Editing a minibinder against a DUF370 protein

The target was a DUF370 domain-containing protein from Clostridium.

Target sequence: MNKLINVGYENTVNMEKVISITNAKSSPTRRMIQRAKEKDLLVDATEGKKTVTAIVMESGHVILSAVRIETLKKRIG

Starting binder: DDDDDDDDAAAERAFAFMVSLVRELRRRLKRGKPTLRLPRLPPKGSPEAEALEMLKSSAPFLGLKRFEIRPLPGGAFTVRAEAPPR

This is the structural model for those sequences.
Amino acid sequence: MNKLINVGYENTVNMEKVISITNAKSSPTRRMIQRAKEKDLLVDATEGKKTVTAIVMESGHVILSAVRIETLKKRIG
Amino acid sequence: DDDDDDDDAAAERAFAFMVSLVRELRRRLKRGKPTLRLPRLPPKGSPEAEALEMLKSSAPFLGLKRFEIRPLPGGAFTVRAEAPPR
Repeated sequence: MNKLINVGYENTVNMEKVISITNAKSSPTRRMIQRAKEKDLLVDATEGKKTVTAIVMESGHVILSAVRIETLKKRIG
Repeated sequence: DDDDDDDDAAAERAFAFMVSLVRELRRRLKRGKPTLRLPRLPPKGSPEAEALEMLKSSAPFLGLKRFEIRPLPGGAFTVRAEAPPR
């Protein structure tokens, strides 16, 4: 079953395709963000707000979100 | 290039390991087999060890309940998770 959750504004992600959700400031997460940026796989879903959370997709895309990890946890259930 | 090779290689190794592990865990959970055995526990500080820590932090969001990594004798390890209730 596909589960779509909102990660900020009009952006939704299919949770079946997510491989990690982590704090954007952590060192391993920064490496994943840099990798995605260099490969043109970085998706900025913050609408200019401060990046707090990074979502890594199976495809290699990384989605940057201004939604706190705790809030995303509630949305996922 | 030597300047970026270590970071690029580390990130690629971590990503590849994460994707492979998550896909296999999801496949096993669909078959009712909550434990995955792998031949070699990644060394601490390795990109693969970083990937495991990211997955441990992410497990609640992925529906991977009671996520546990257990070293085995001989250098192997298991990763165990439970599917969420229906």

All structures and binding effects here were predicted rather than measured, so experiments might show something different.

1. S58I replaced a serine in binder helix 2 that sat against target Ser20 and hydrogen-bonded to the backbone of target Ile21. The mutant ranked far worse than the starting design, which remained the incumbent. No reliable bound arrangement emerged. Isoleucine has no hydroxyl for that hydrogen bond, and its branched side chain probably crowded the target strand.

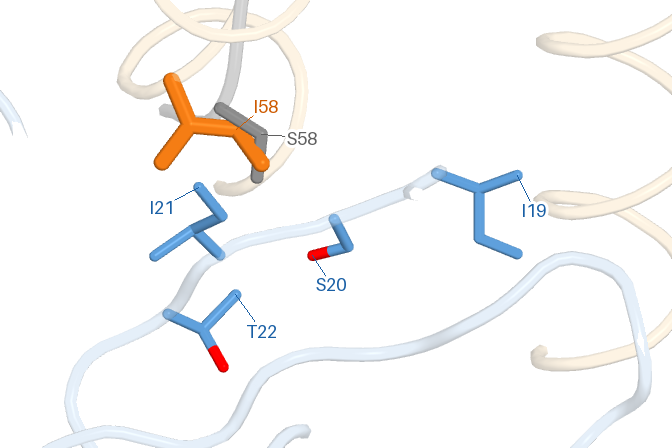
S58I near target Ile19, Ser20, Ile21 and Thr22, with the old side chain gray, the new one orange and target residues blue. Dashes in these pictures mark polar contacts in a single prediction; only those that persist from model to model count as bonds in the text.

2. F15Y, M18Q and V22A changed helix 1. All three original residues touched target Ile19; binder Phe15 also met target Arg35, Val56 and Gly60, and binder Met18 met target Met32. The mutant was predicted to bind more weakly and was dropped. The tyrosine left target Ile19 and hydrogen-bonded to the Gly60 backbone, while the glutamine bonded to target Ser20. Together, the new polar contacts probably failed to repay the lost hydrophobic packing.

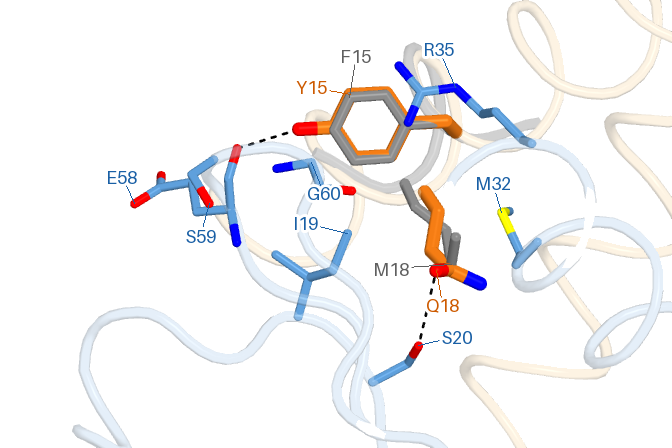
F15Y and M18Q with target Ile19, Ser20, Met32, Arg35 and Gly60.

3. D7E, E12W and F61I altered an aspartate paired with target Arg31, a glutamate paired with target Arg35 and Lys39, and a phenylalanine against target Ile21, Ile69, Lys73 and Ile76. The set was predicted to be tolerated, and the incumbent stayed. Those salt bridges vanished, but binder Asp8 formed one with target Arg35, perhaps compensating. The isoleucine covered much the same patch as the ring had.

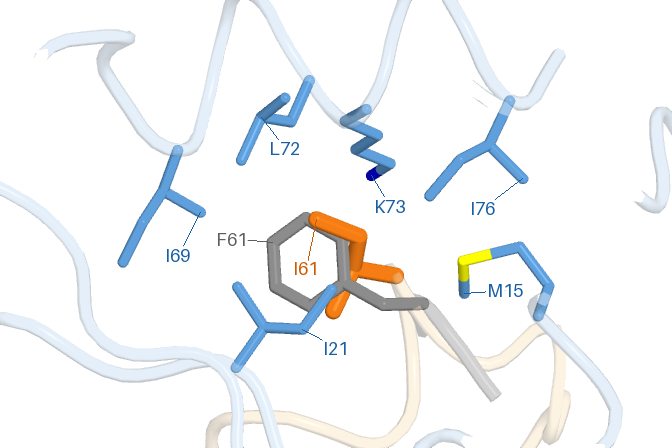
F61I with target Ile21, Ile69, Leu72, Lys73 and Ile76.

4. E50D shortened a helix 2 glutamate that rested on target Pro28 and formed a salt bridge with target Arg31. It ranked about level with the incumbent and was not kept. The aspartate held the proline contact without the bridge, suggesting that this charge pair contributed little.

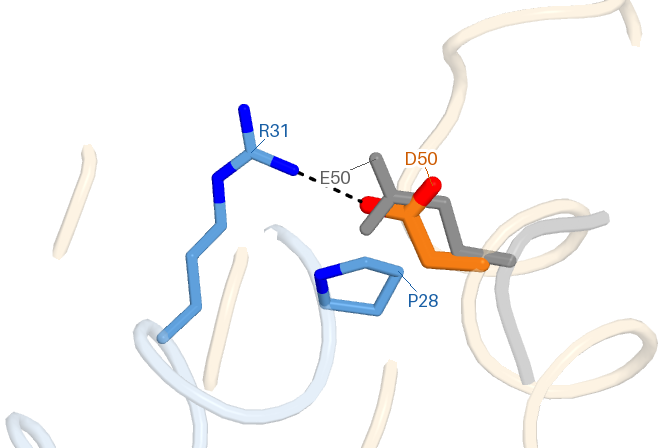
E50D with target Pro28 and Arg31.

5. A11Y, V22E and P60Q replaced an alanine against target Arg35, a valine against target Ile19 and a proline that grazed target Lys73. Predicted binding was much weaker, and the mutant was discarded. The tyrosine reached target Met32, Arg35 and Lys39, while binder Glu12 lost its bridge to Arg35 and binder Phe15 lost target Ile19 and Arg35. The large ring may have displaced its neighbors, or the new carboxylate may have suited nonpolar Ile19 poorly.

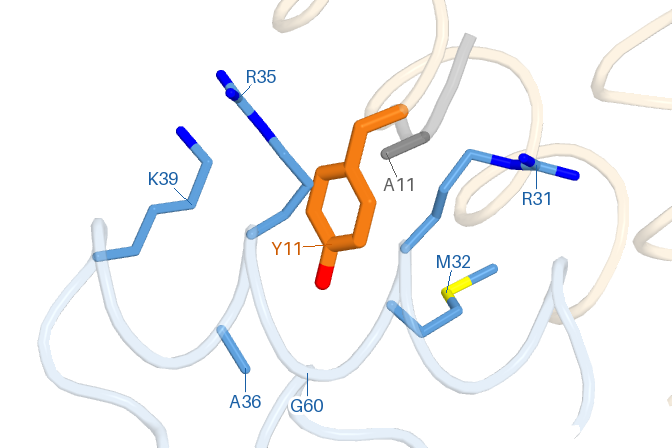
A11Y with target Arg31, Met32, Arg35 and Lys39.

6. L55F enlarged a helix 2 leucine that only brushed target Ile19. The mutant was predicted to bind more tightly and became the incumbent. The ring itself still made little contact, but binder Met18 now touched target Ser20, binder Ser58 hydrogen-bonded to that serine, and binder Val19 reached target Glu58. Binder Phe61 lost target Ile76. The benefit was probably indirect, through a shift in how the helices sat.

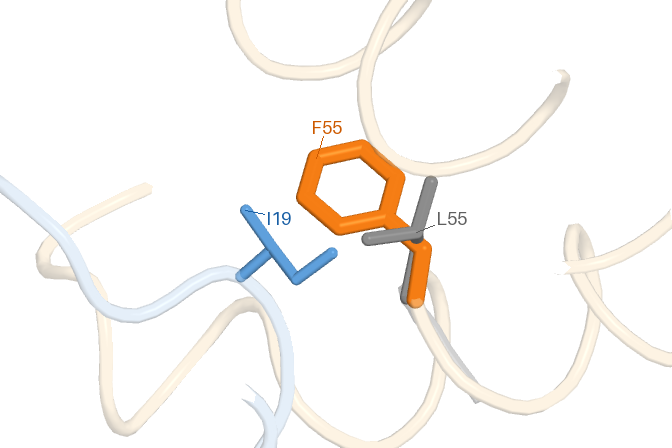
L55F with target Ile19.

7. E50F put an aromatic ring in place of the glutamate contacting target Pro28 and Arg31. The edit was predicted to be damaging and was left behind. The ring touched the proline but could not form the salt bridge, and binder Val19 lost target Glu58. Since mutant 4 had shed that bridge harmlessly, bulk was the likelier problem.

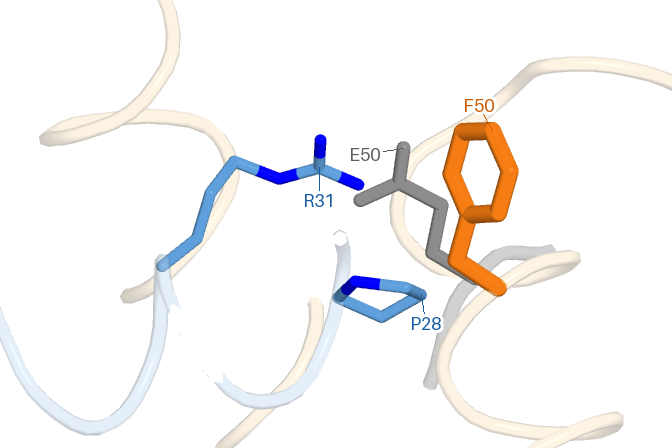
E50F with target Pro28 and Arg31.

8. P34H changed a binder loop proline with no lasting target contact, and E50D again shortened the glutamate by target Pro28 and Arg31. The pair ranked better, and both edits joined L55F in the incumbent. The histidine found no stable partner on the target, while the aspartate this time kept both the proline contact and the salt bridge. These unchanged contacts did not explain the gain.

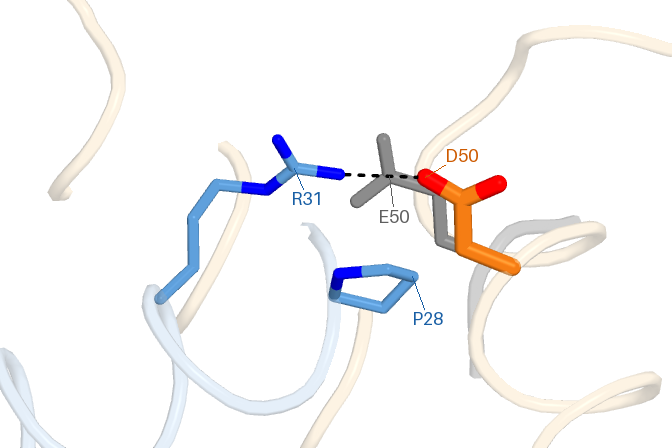
E50D with target Pro28 and Arg31.

9. R23K and S58H replaced a helix 1 arginine paired with target Glu58 and the serine bonded to target Ser20 and the Ile21 backbone. The mutant was predicted to bind far more weakly and was rejected. Lysine preserved the salt bridge, whereas histidine lay against target Ile19 and Ser20 with neither hydrogen bond. That made the serine edit the likelier cause, in line with mutant 1.

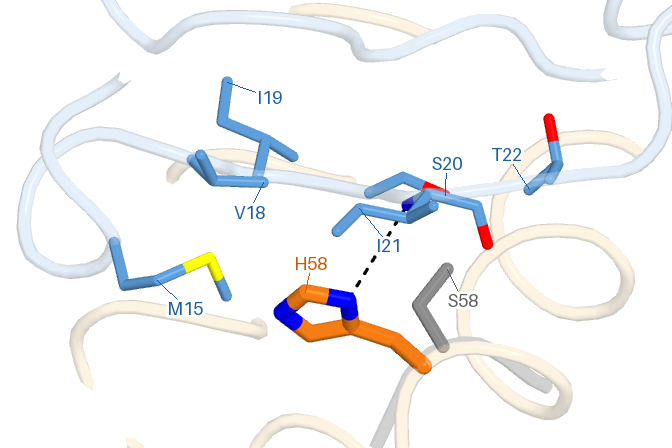
S58H with target Ile19, Ser20, Ile21 and Thr22.

10. D7W replaced a helix 1 aspartate that by now scarcely reached target Arg31. The ranking was essentially unchanged, so the incumbent stood. Tryptophan lay against target Arg31 and Gln34, and binder Ala10 also met that arginine. These contacts may have been too exposed to add much.

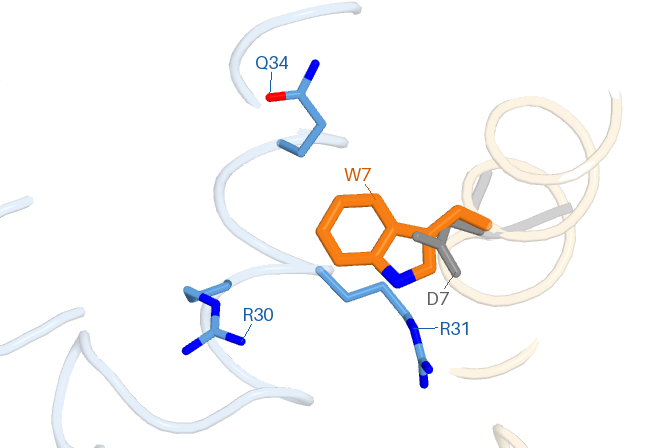
D7W with target Arg30, Arg31 and Gln34.

11. V19I enlarged a helix 1 valine touching target Ile19 and Glu58, while D50E restored the longer acid beside target Pro28 and Arg31. This mutant ranked worse and was set aside. Both new residues kept the same partners, but binder Arg23 lost its salt bridge to target Glu58. The extra methyl group may have disturbed that pair, though the reversal at binder position 50 could also have mattered.

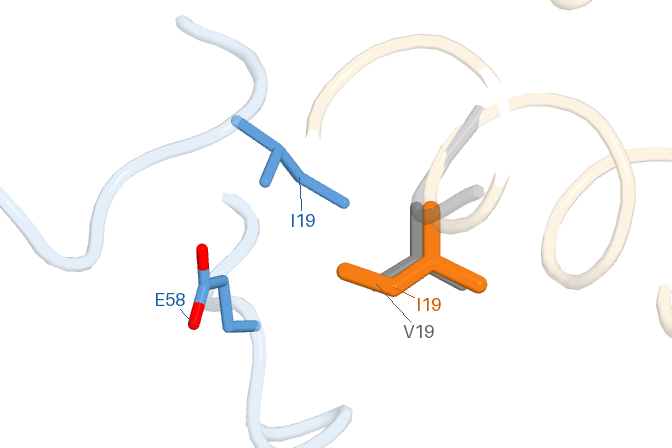
V19I with target Ile19 and Glu58.

12. E12K reversed the charge of the glutamate paired with target Arg35 and Lys39, and V19I again enlarged the valine by target Ile19 and Glu58. The combination was predicted to be severely damaging and was not adopted. The isoleucine kept the valine's partners, but the lysine had no stable target contact, and binder Phe15 lost target Ile19. Repulsion from the target's basic helix plausibly added to any cost of V19I.

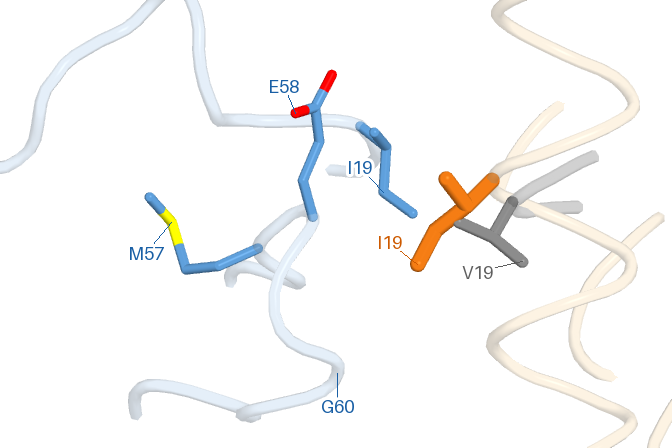
V19I with target Ile19, Met57, Glu58 and Gly60.

13. S58N substituted another polar residue for the serine bonded to target Ser20 and the Ile21 backbone. It ranked far worse, leaving the incumbent in place. Asparagine still bonded to target Ser20 but missed the backbone, and binder Glu12 lost its bridge to target Lys39. Polarity alone was apparently not enough: the site seemed to need serine's short reach.

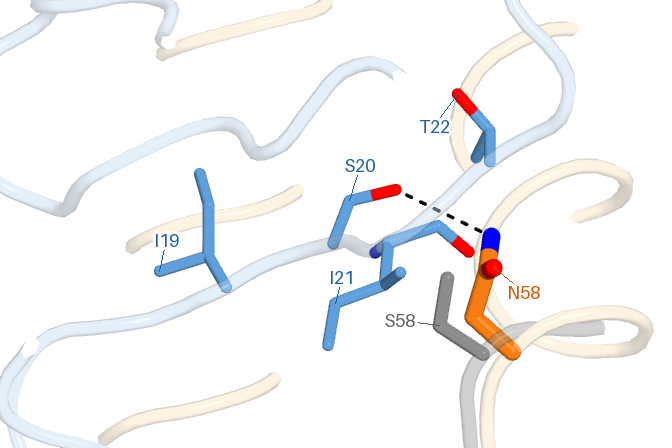
S58N with target Ile19, Ser20, Ile21 and Thr22.

14. R23K and D50A changed the arginine paired with target Glu58 and the aspartate contacting target Pro28 and Arg31. Predicted binding stayed about the same, and neither edit was retained. Both salt bridges disappeared, although the lysine still touched target Glu58 and the alanine target Pro28. Neither bridge seemed essential, perhaps because water competes well for surface charges.

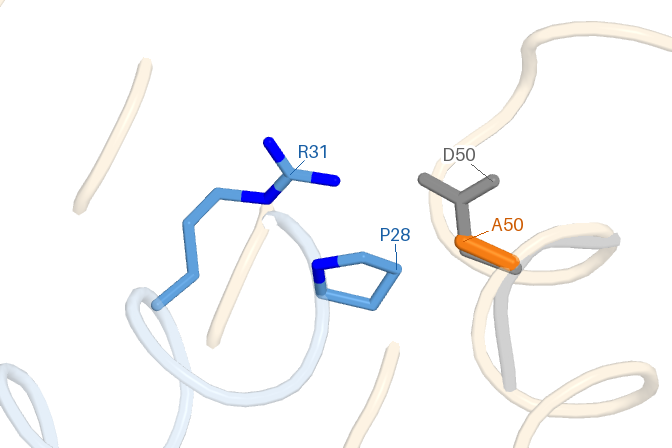
D50A with target Pro28 and Arg31.

15. A11I, F61L and R86A replaced an alanine against target Arg31 and Arg35, a phenylalanine against target Ile69 and Lys73, and the terminal arginine, which had no lasting target contact. The set was predicted to be advantageous, and this mutant became the incumbent. The isoleucine added target Met32, while the leucine traded target Ile69 for Ile21 and Ile76. Closer hydrophobic fit on both helices was a plausible reason, but no edit was tested alone.

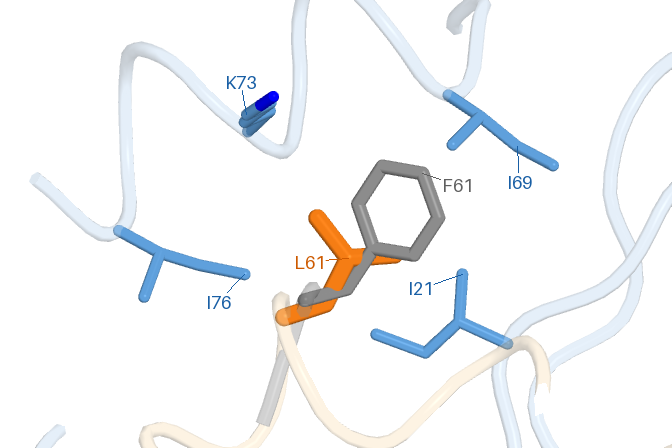
F61L with target Ile21, Ile69, Lys73 and Ile76.

16. D50N neutralized the aspartate beside target Pro28 and Arg31. It was predicted to be tolerated but did not displace the incumbent. Asparagine kept the proline contact without the salt bridge, and binder Ile11 lost target Met32. Charge again appeared optional here.

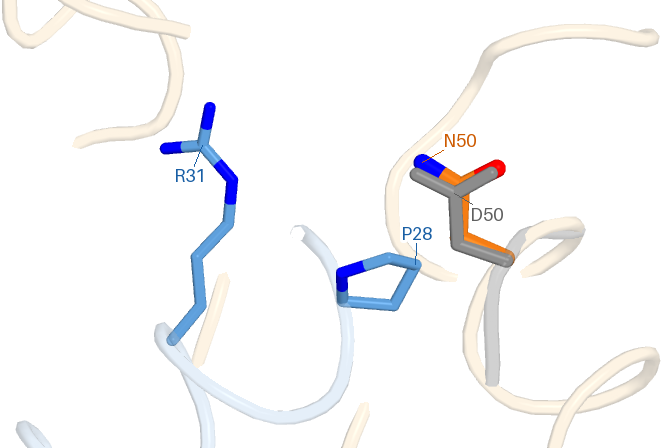
D50N with target Pro28 and Arg31.

17. D50Y and L61F put rings in place of that same aspartate and the leucine against target Ile21, Lys73 and Ile76. The mutant was predicted to bind much more weakly and was dropped. The tyrosine touched only target Pro28, the phenylalanine added target Ile69, and binder Ile11 lost target Met32. Bulk at binder position 50 probably hurt, as in mutant 7, and undoing F61L may have contributed.

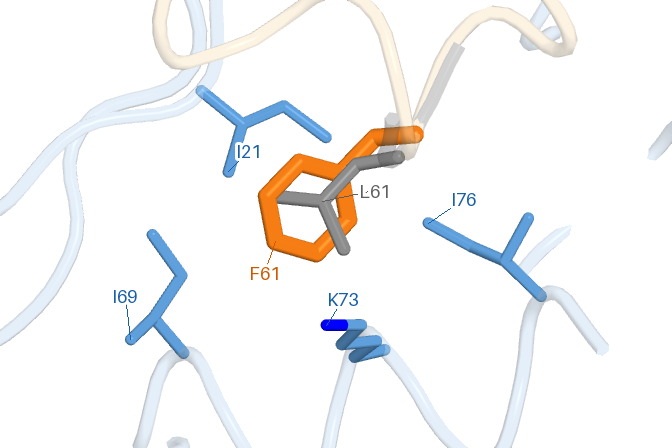
L61F with target Ile21, Ile69, Lys73 and Ile76.

The best design was mutant 15, carrying A11I, P34H, E50D, L55F, F61L and R86A. It ranked far better than the start, and its interface was predicted with confidence.

Final binder: DDDDDDDDAAIERAFAFMVSLVRELRRRLKRGKHTLRLPRLPPKGSPEADALEMFKSSAPLLGLKRFEIRPLPGGAFTVRAEAPPA

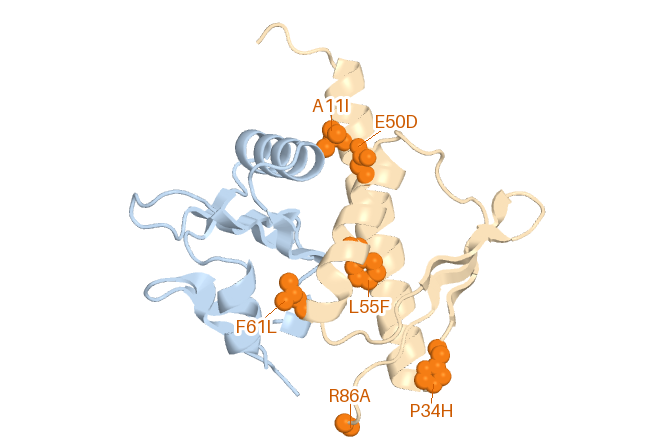
The final complex, with the target pale blue, the binder pale orange and side chains that differ from the start as orange spheres.

Against this target, the predictions favored two helices presenting mostly hydrophobic side chains. Binder Ile11 and Phe15 covered target Met32 and Arg35, binder Met18 and Val22 covered target Ile19, and binder Met54 spanned the target's Ser20 strand and Pro28 helix. Binder Leu61 met target Ile21, Lys73 and Ile76, and binder Leu62 met target Val18. Phenylalanine was preferred to leucine at binder position 55 despite little direct contact.

The clearest polar preference was serine at binder position 58, bonded to the target Ile21 backbone. Binder Glu12 complemented target Arg35 and Lys39. Binder Arg26 bonded to the backbone of target Met15, Glu16 and Val18, though its importance went untested. Binder position 50 accepted small side chains, charged or not. The predictions argued against larger residues at binder position 58 and aromatic rings at 50. Less certainly, since the evidence came from combined edits, they also disfavored lysine at 12, tyrosine at 11, isoleucine at 19 and polar side chains facing target Ile19.